Engineer: The target is a nuclear transport factor 2 family protein from Flavobacterium, and the stretch shown may be one domain of it. The binder is an antibody Fv, numbered sequentially along each chain.
Target sequence: MKIKTVCADKMILQSISESSVKGNKLSNESAAEFYKSIATIPSTMKFQEKILSYNIQIDGTMAHVWTPYEFYLNDKLSHTGVNTFTLFKEKDSWKIIYLIDTRRK
Starting VH and VL: VH: QVQLVQSGGGVVQPRRSLRLSCAASGFTFSSFSMHWVRQAPGKGLEWVAVIKSDGGSTYYADSVKGRFTVSRDNSKNTLYLQMNSLRAEDTSVYYCAREPGGYSFRLWPLNFIATWGQGTLVTVSS VL: QPVLTQPPSASGSPGQRVTISCSGSSSFDDWYYINWYQQLPGTAPKLLIYSDSFRPSGVPDRFSGSKSGTSASLAISGLQSEDEAVYYCAATDGPFEPTTVFGGGTKLTVL
What does the site look like?

Analyst: It is mostly strand surface, with one helix (E33 to T40) and some loops. Greasy residues form two areas: L13, F34 and L99 in one, and I38, I41, M45, F47, F71 and L73 in the other. Charges surround them: K22, K25, R103 and K105 are basic, while E29, E33 and D101 are acidic. I tag binder residues VH or VL; untagged residues belong to the target.

Engineer: How does the starting Fv sit on it?

Analyst: CDR-H3 covers the middle. VH R106 pairs with D101 and packs on L13, F34 and L99, VH L107 and VH L110 pack around I41, and VH W108 lies on H79 and R103. The light chain holds the basic edge, with VL D93 in a salt bridge to K22. All structures and binding effects here are computed by models, not measured at the bench.

Engineer: Take the mutant with VH P100A and VH W108D, both in CDR-H3. What happens?

Analyst: Predicted affinity rises, so this mutant becomes the parent. VH W108 packs on H79 and R103; VH D108 instead forms a salt bridge with R103. Opposite charge probably suits that arginine. VH A100 only grazes T40, as the proline does. The loop also gives up some hydrogen bonds to S37 and E29, while VH R106 gains a salt bridge with E29.

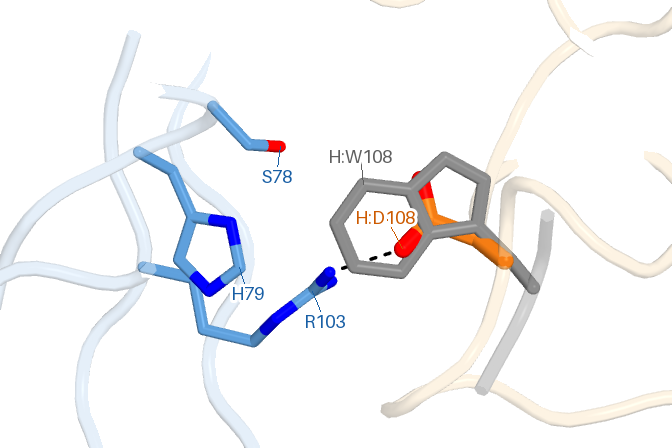
VH W108D with target residues S78, H79 and R103; the old side chain is gray, the new one orange and the target blue. These views use one predicted model apiece and draw its polar contacts as dashes; the description keeps to bonds found in a majority of the models.

Engineer: Next, VH L110V in CDR-H3, VL F54L in CDR-L2 and VL D93W in CDR-L3, together.

Analyst: This mutant is expected to reduce affinity greatly, and the parent stays. VL D93 holds K22 by a salt bridge; VL W93 still packs on K22 but has no charge to pair with it, which is a likely part of the loss. The other two edits shift contacts too: VH V110 leaves I41 and P42 for F47, and VL L54 no longer reaches L73. With three edits at once, the blame can't be divided.

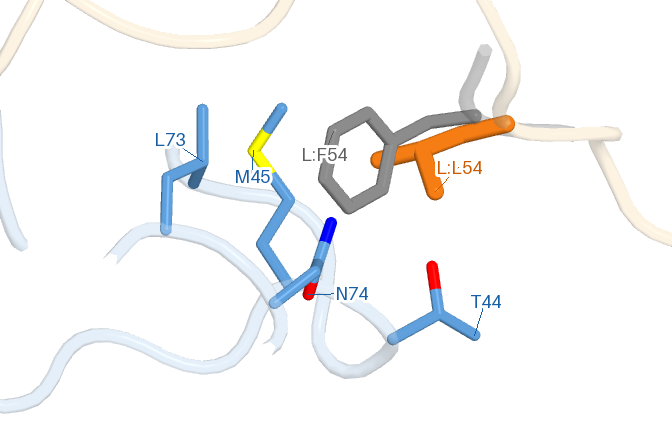
VL F54L with target residues T44, M45, L73 and N74.

Engineer: What about VH R106F and VH P109F in CDR-H3, with VL D30E in CDR-L1?

Analyst: Predicted affinity rises again, and the parent now carries all three edits. VH R106 has salt bridges with E29 and D101. VH F106 gives those up and packs on L13, Q14, S15, E29, F34 and L99. VH P109 touches only L73, whereas VH F109 also reaches M45 and F71. Large aromatic side chains probably suit these greasy areas. VL E30 keeps the acid's contact with K105.

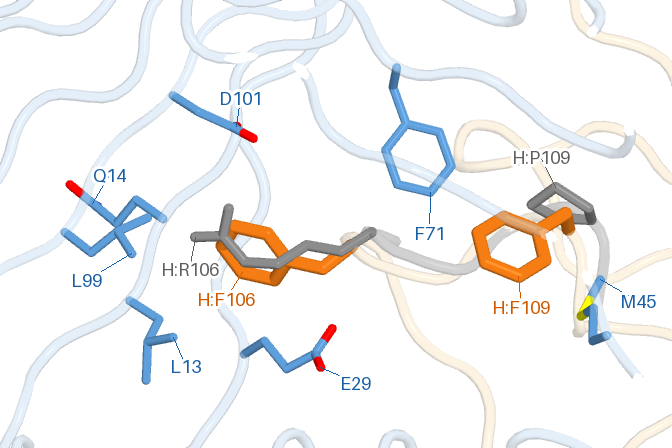
VH R106F and VH P109F with target residues L13, Q14, E29, M45, F71, L99 and D101.

Engineer: Now VH S31Y in CDR-H1, VH F105I in CDR-H3 and VL Y33E in CDR-L1.

Analyst: The mutant is expected to enhance affinity, and it replaces the parent. VH Y31 extends the serine's contact with K36 to A39 and T40. VH I105 still packs on S27, adds S15 and E29, and hydrogen-bonds through its backbone to both E29 and R103. VL Y33 has a hydrogen bond to K105; VL E33 makes a salt bridge there, a plausible gain from opposite charge. No single edit can be credited.

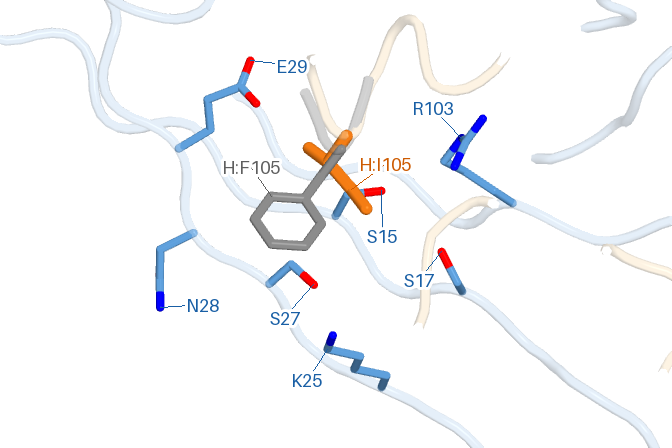
VH F105I with target residues S15, S17, K25, S27, N28, E29 and R103.

Engineer: Try VH E99P in CDR-H3 with VL P95N and VL E97D in CDR-L3.

Analyst: Up once more: predicted affinity rises, and these edits join the parent. VL P95 packs on S17 and has a backbone hydrogen bond to K25. VL N95 hydrogen-bonds to S17 through its side chain and packs on K25. A polar side chain may fit this polar spot better than proline does. Neighboring VL F96 loses some contacts, while the backbone of VL G94 gains a hydrogen bond to R103. Positions VH 99 and VL 97 have no steady target contact before or after, so contacts don't show what those edits do.

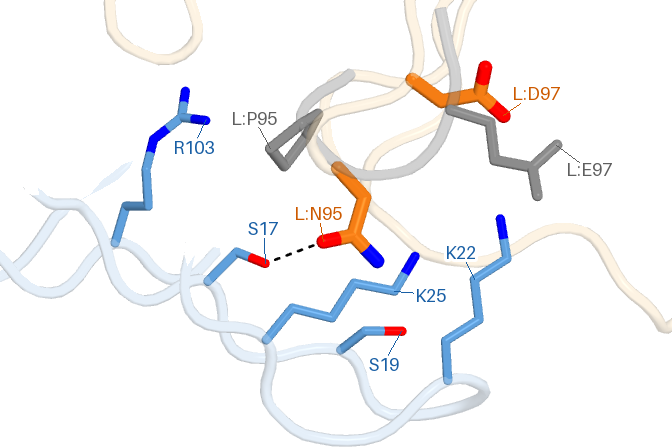
VL P95N and VL E97D with target residues S17, S19, K22, K25 and R103.

Engineer: Then VH Y103L and VH F106K, both in CDR-H3. Does a positive charge near D101 help?

Analyst: Not by this prediction: affinity falls, and the parent is unchanged. VH K106 does form a salt bridge with D101, but it keeps packing only on L13, F34 and D101, losing Q14, S15, E29 and L99. The new charge pair probably doesn't repay that lost packing. VH Y103 makes only passing contacts with E29, E33 and S37, and VH L103 gains a backbone hydrogen bond to S37.

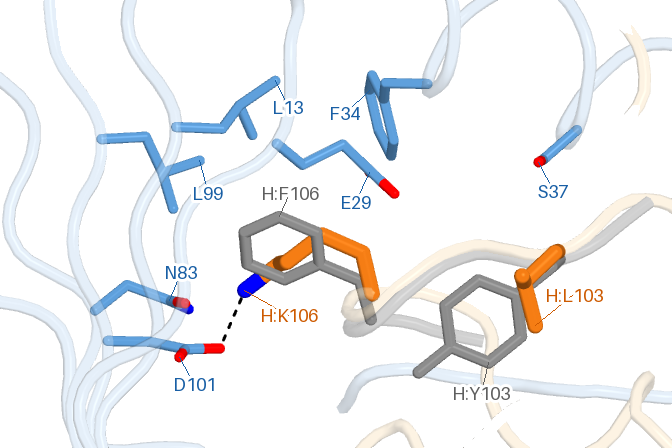
VH F106K and VH Y103L with target residues L13, E29, F34, S37, N83, L99 and D101.

Engineer: And histidine there? The mutant has VH F106H, plus VH S30Y in CDR-H1 and VL D29E in CDR-L1.

Analyst: Predicted affinity falls here as well, so the parent holds. VH H106 hydrogen-bonds to E29, D101 and the backbone of Q14, and still packs on L13, S15, F34 and L99. Its smaller, more polar ring may suit the greasy residues less than phenylalanine does. The other edits cloud that reading: VH Y30 gains packing on K36, while VL E29 loses the hydrogen bond that VL D29 makes to S19.

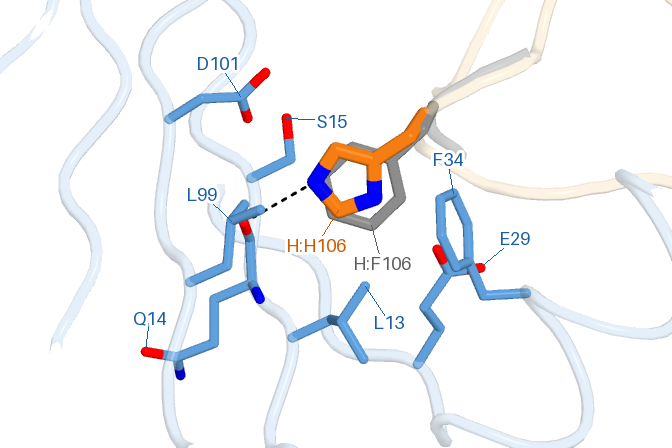
VH F106H with target residues L13, Q14, S15, E29, F34, L99 and D101.

Engineer: Consider three light-chain edits: VL S26G and VL S27A in CDR-L1, and VL D52N in CDR-L2.

Analyst: Predicted affinity is about the same, and the parent is kept. In the parent these side chains only brush V21, K22 and K76. Afterwards VL A27 still brushes K22, and the other two have no steady contact. With so little at stake at these positions, a flat result is unsurprising.

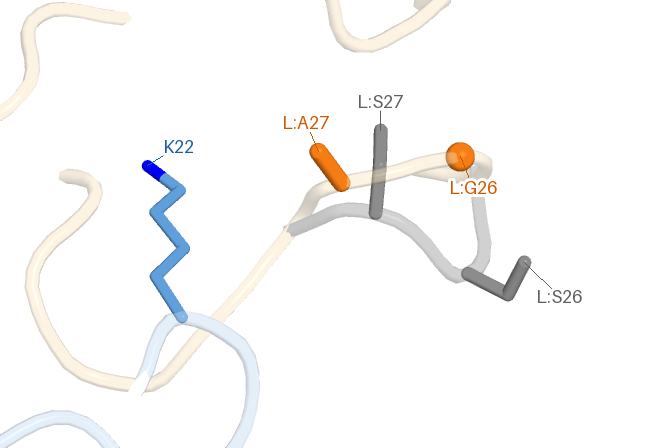
VL S27A and VL S26G with target residue K22.

Engineer: What if VH L110F in CDR-H3 comes with VL G94Y in CDR-L3?

Analyst: That pair is expected to reduce affinity, leaving the parent in place. VH F110 actually touches more, spreading from I41 to P42, M45 and F47. Yet VH G102 loses its backbone hydrogen bond to S37, VH L107 its packing on S37, and VH F106 its packing on E29. VL Y94 also lacks the glycine's backbone hydrogen bond to R103. The added bulk may disturb neighboring contacts, though either edit could be responsible.

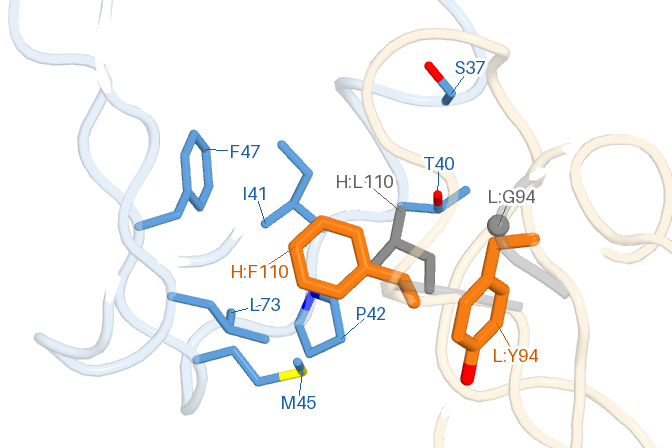
VH L110F and VL G94Y with target residues S37, T40, I41, P42, M45, F47 and L73.

Engineer: Now acids in CDR-H3: VH S104D and VH L110E, with VL S26L in CDR-L1.

Analyst: Predicted affinity falls sharply, and the parent stands. VH S104 hydrogen-bonds to E29. VH D104 turns to S37 and puts a second negative charge near E29, a likely source of repulsion. VH E110 still packs on I41, but it brings a charge to a greasy patch. VL L26 brushes V21 just as the serine does.

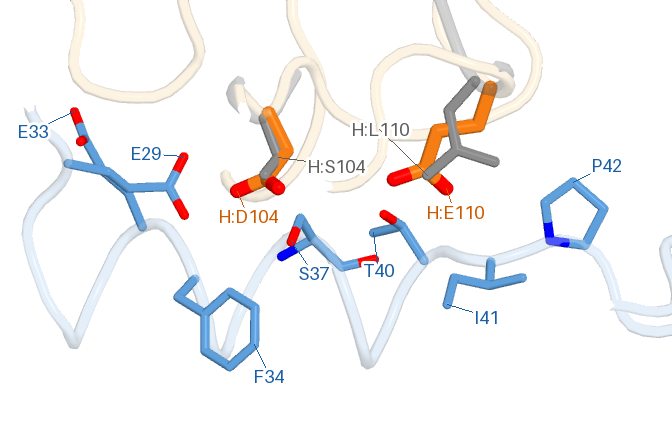
VH S104D and VH L110E with target residues E29, E33, F34, S37, T40, I41 and P42.

Engineer: How about VH I105P and VH D108W in CDR-H3, with VL N95P in CDR-L3?

Analyst: Affinity is predicted to fall, so the parent carries on. VH P105 loses its packing on S15 and N28 and its backbone hydrogen bond to E29. VH W108 gives up the salt bridge with R103 for fleeting contacts, and VL P95 keeps S17 only by packing, without the asparagine's hydrogen bond. Losing the charge pair at R103 probably contributes, but all three positions lose something.

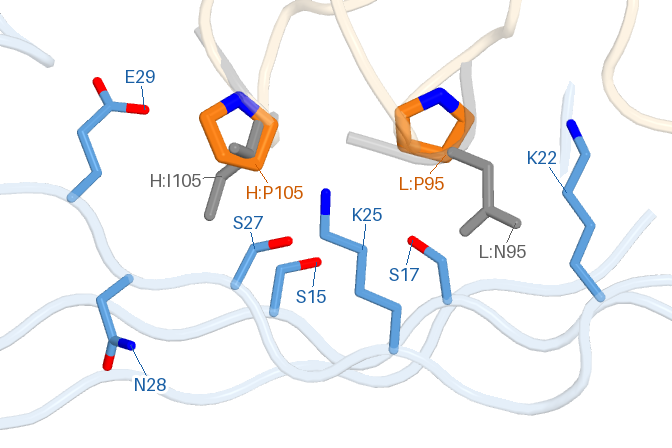
VH I105P and VL N95P with target residues S15, S17, K22, K25, S27, N28 and E29.

Engineer: Next: VH D54G in CDR-H2, VH G101D in CDR-H3 and VL F28Y in CDR-L1.

Analyst: This one is expected to reduce affinity, and the parent remains. VH D54 sits near E33 with like charge, so the glycine removes a possible repulsion. VH D101 gains hydrogen bonds to S37, T40 and the backbone of I41. Meanwhile VH L107 loses S37 and I38, and VH F109 loses M45. The new polar contacts may not make up for that lost packing. VL Y28 only brushes V21, as the phenylalanine does.

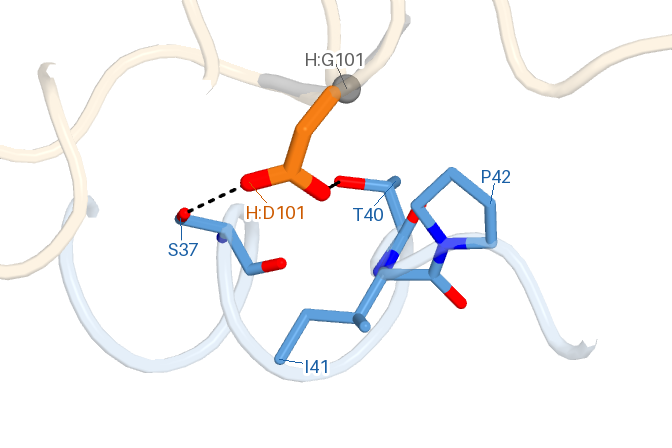
VH G101D with target residues S37, T40, I41 and P42.

Engineer: And VH F32A in CDR-H1, VH I105V in CDR-H3 and VL E30P in CDR-L1?

Analyst: Predicted affinity falls, and the parent is retained. VH A32 no longer reaches T40. VH V105 keeps both backbone hydrogen bonds, to E29 and R103, but loses packing on S15 and N28. VL P30 still packs on K105 but loses S19 and its hydrogen bonds to S20. Smaller side chains at VH 32 and VH 105 probably leave contacts unfilled, though the edits can't be separated.

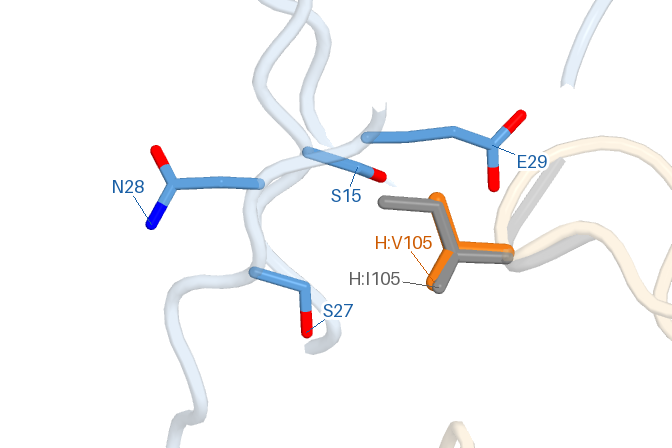
VH I105V with target residues S15, S27, N28 and E29.

Engineer: Then VH F32Y in CDR-H1, VH T58K in CDR-H2 and VL T99G in CDR-L3.

Analyst: Predicted affinity barely moves, and the parent is not replaced. VH Y32 packs on T40 just as VH F32 does, likely because the aromatic ring is kept. Positions VH 58 and VL 99 have no steady target contact either way. Small shifts among VL G94, VL N95 and VL F96 appear to balance out.

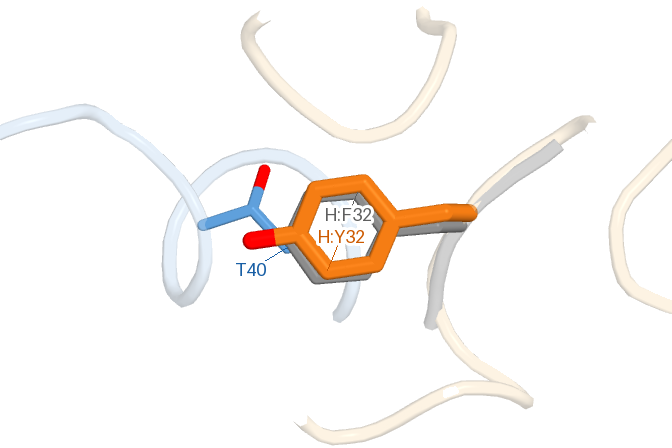
VH F32Y with target residue T40.

Engineer: So which design comes out on top?

Analyst: The mutant that added VH E99P, VL P95N and VL E97D, with everything carried before it. Its predicted affinity is far above the start's.
Final VH and VL: VH: QVQLVQSGGGVVQPRRSLRLSCAASGFTFSYFSMHWVRQAPGKGLEWVAVIKSDGGSTYYADSVKGRFTVSRDNSKNTLYLQMNSLRAEDTSVYYCARPAGGYSIFLDFLNFIATWGQGTLVTVSS VL: QPVLTQPPSASGSPGQRVTISCSGSSSFDEWYEINWYQQLPGTAPKLLIYSDSFRPSGVPDRFSGSKSGTSASLAISGLQSEDEAVYYCAATDGNFDPTTVFGGGTKLTVL

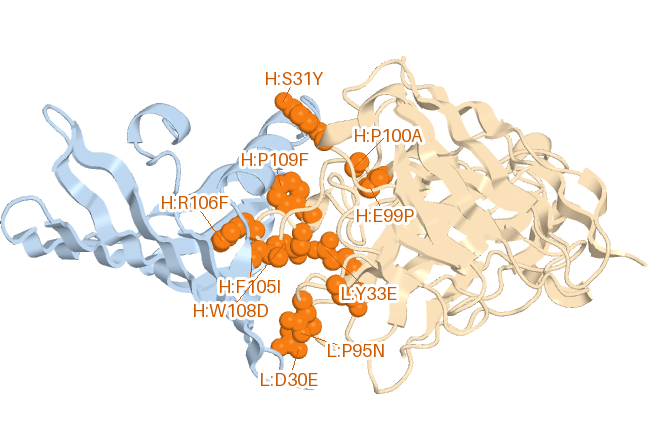
The whole final complex, with the target pale blue, the binder pale orange and the side chains that differ from the start as orange spheres.

Engineer: What does this target want from a binder?

Analyst: The predictions favor a greasy CDR-H3 core ringed by matched charges. At VH 106 they favor phenylalanine over arginine, lysine and histidine, against L13, F34 and L99. VH F109 covers M45, F71 and L73. Leucine looks best at VH 110, where valine, phenylalanine and glutamate all sit in weaker mutants. Isoleucine does best at VH 105, ahead of phenylalanine, valine and proline. At VH 32, an aromatic ring on T40 seems enough.

Around that core, acids suit the basic residues: VH D108 for R103, VL D93 for K22, and VL E33 and VL E30 for K105. VL N95 suits S17 and K25 better than proline does.

Avoid adding acid near E29, putting charge on the I41 patch, or trading broad packing for one new polar contact. These edits always came in groups, so each lesson is a lead to test singly, and whether any of these designs really binds is unknown.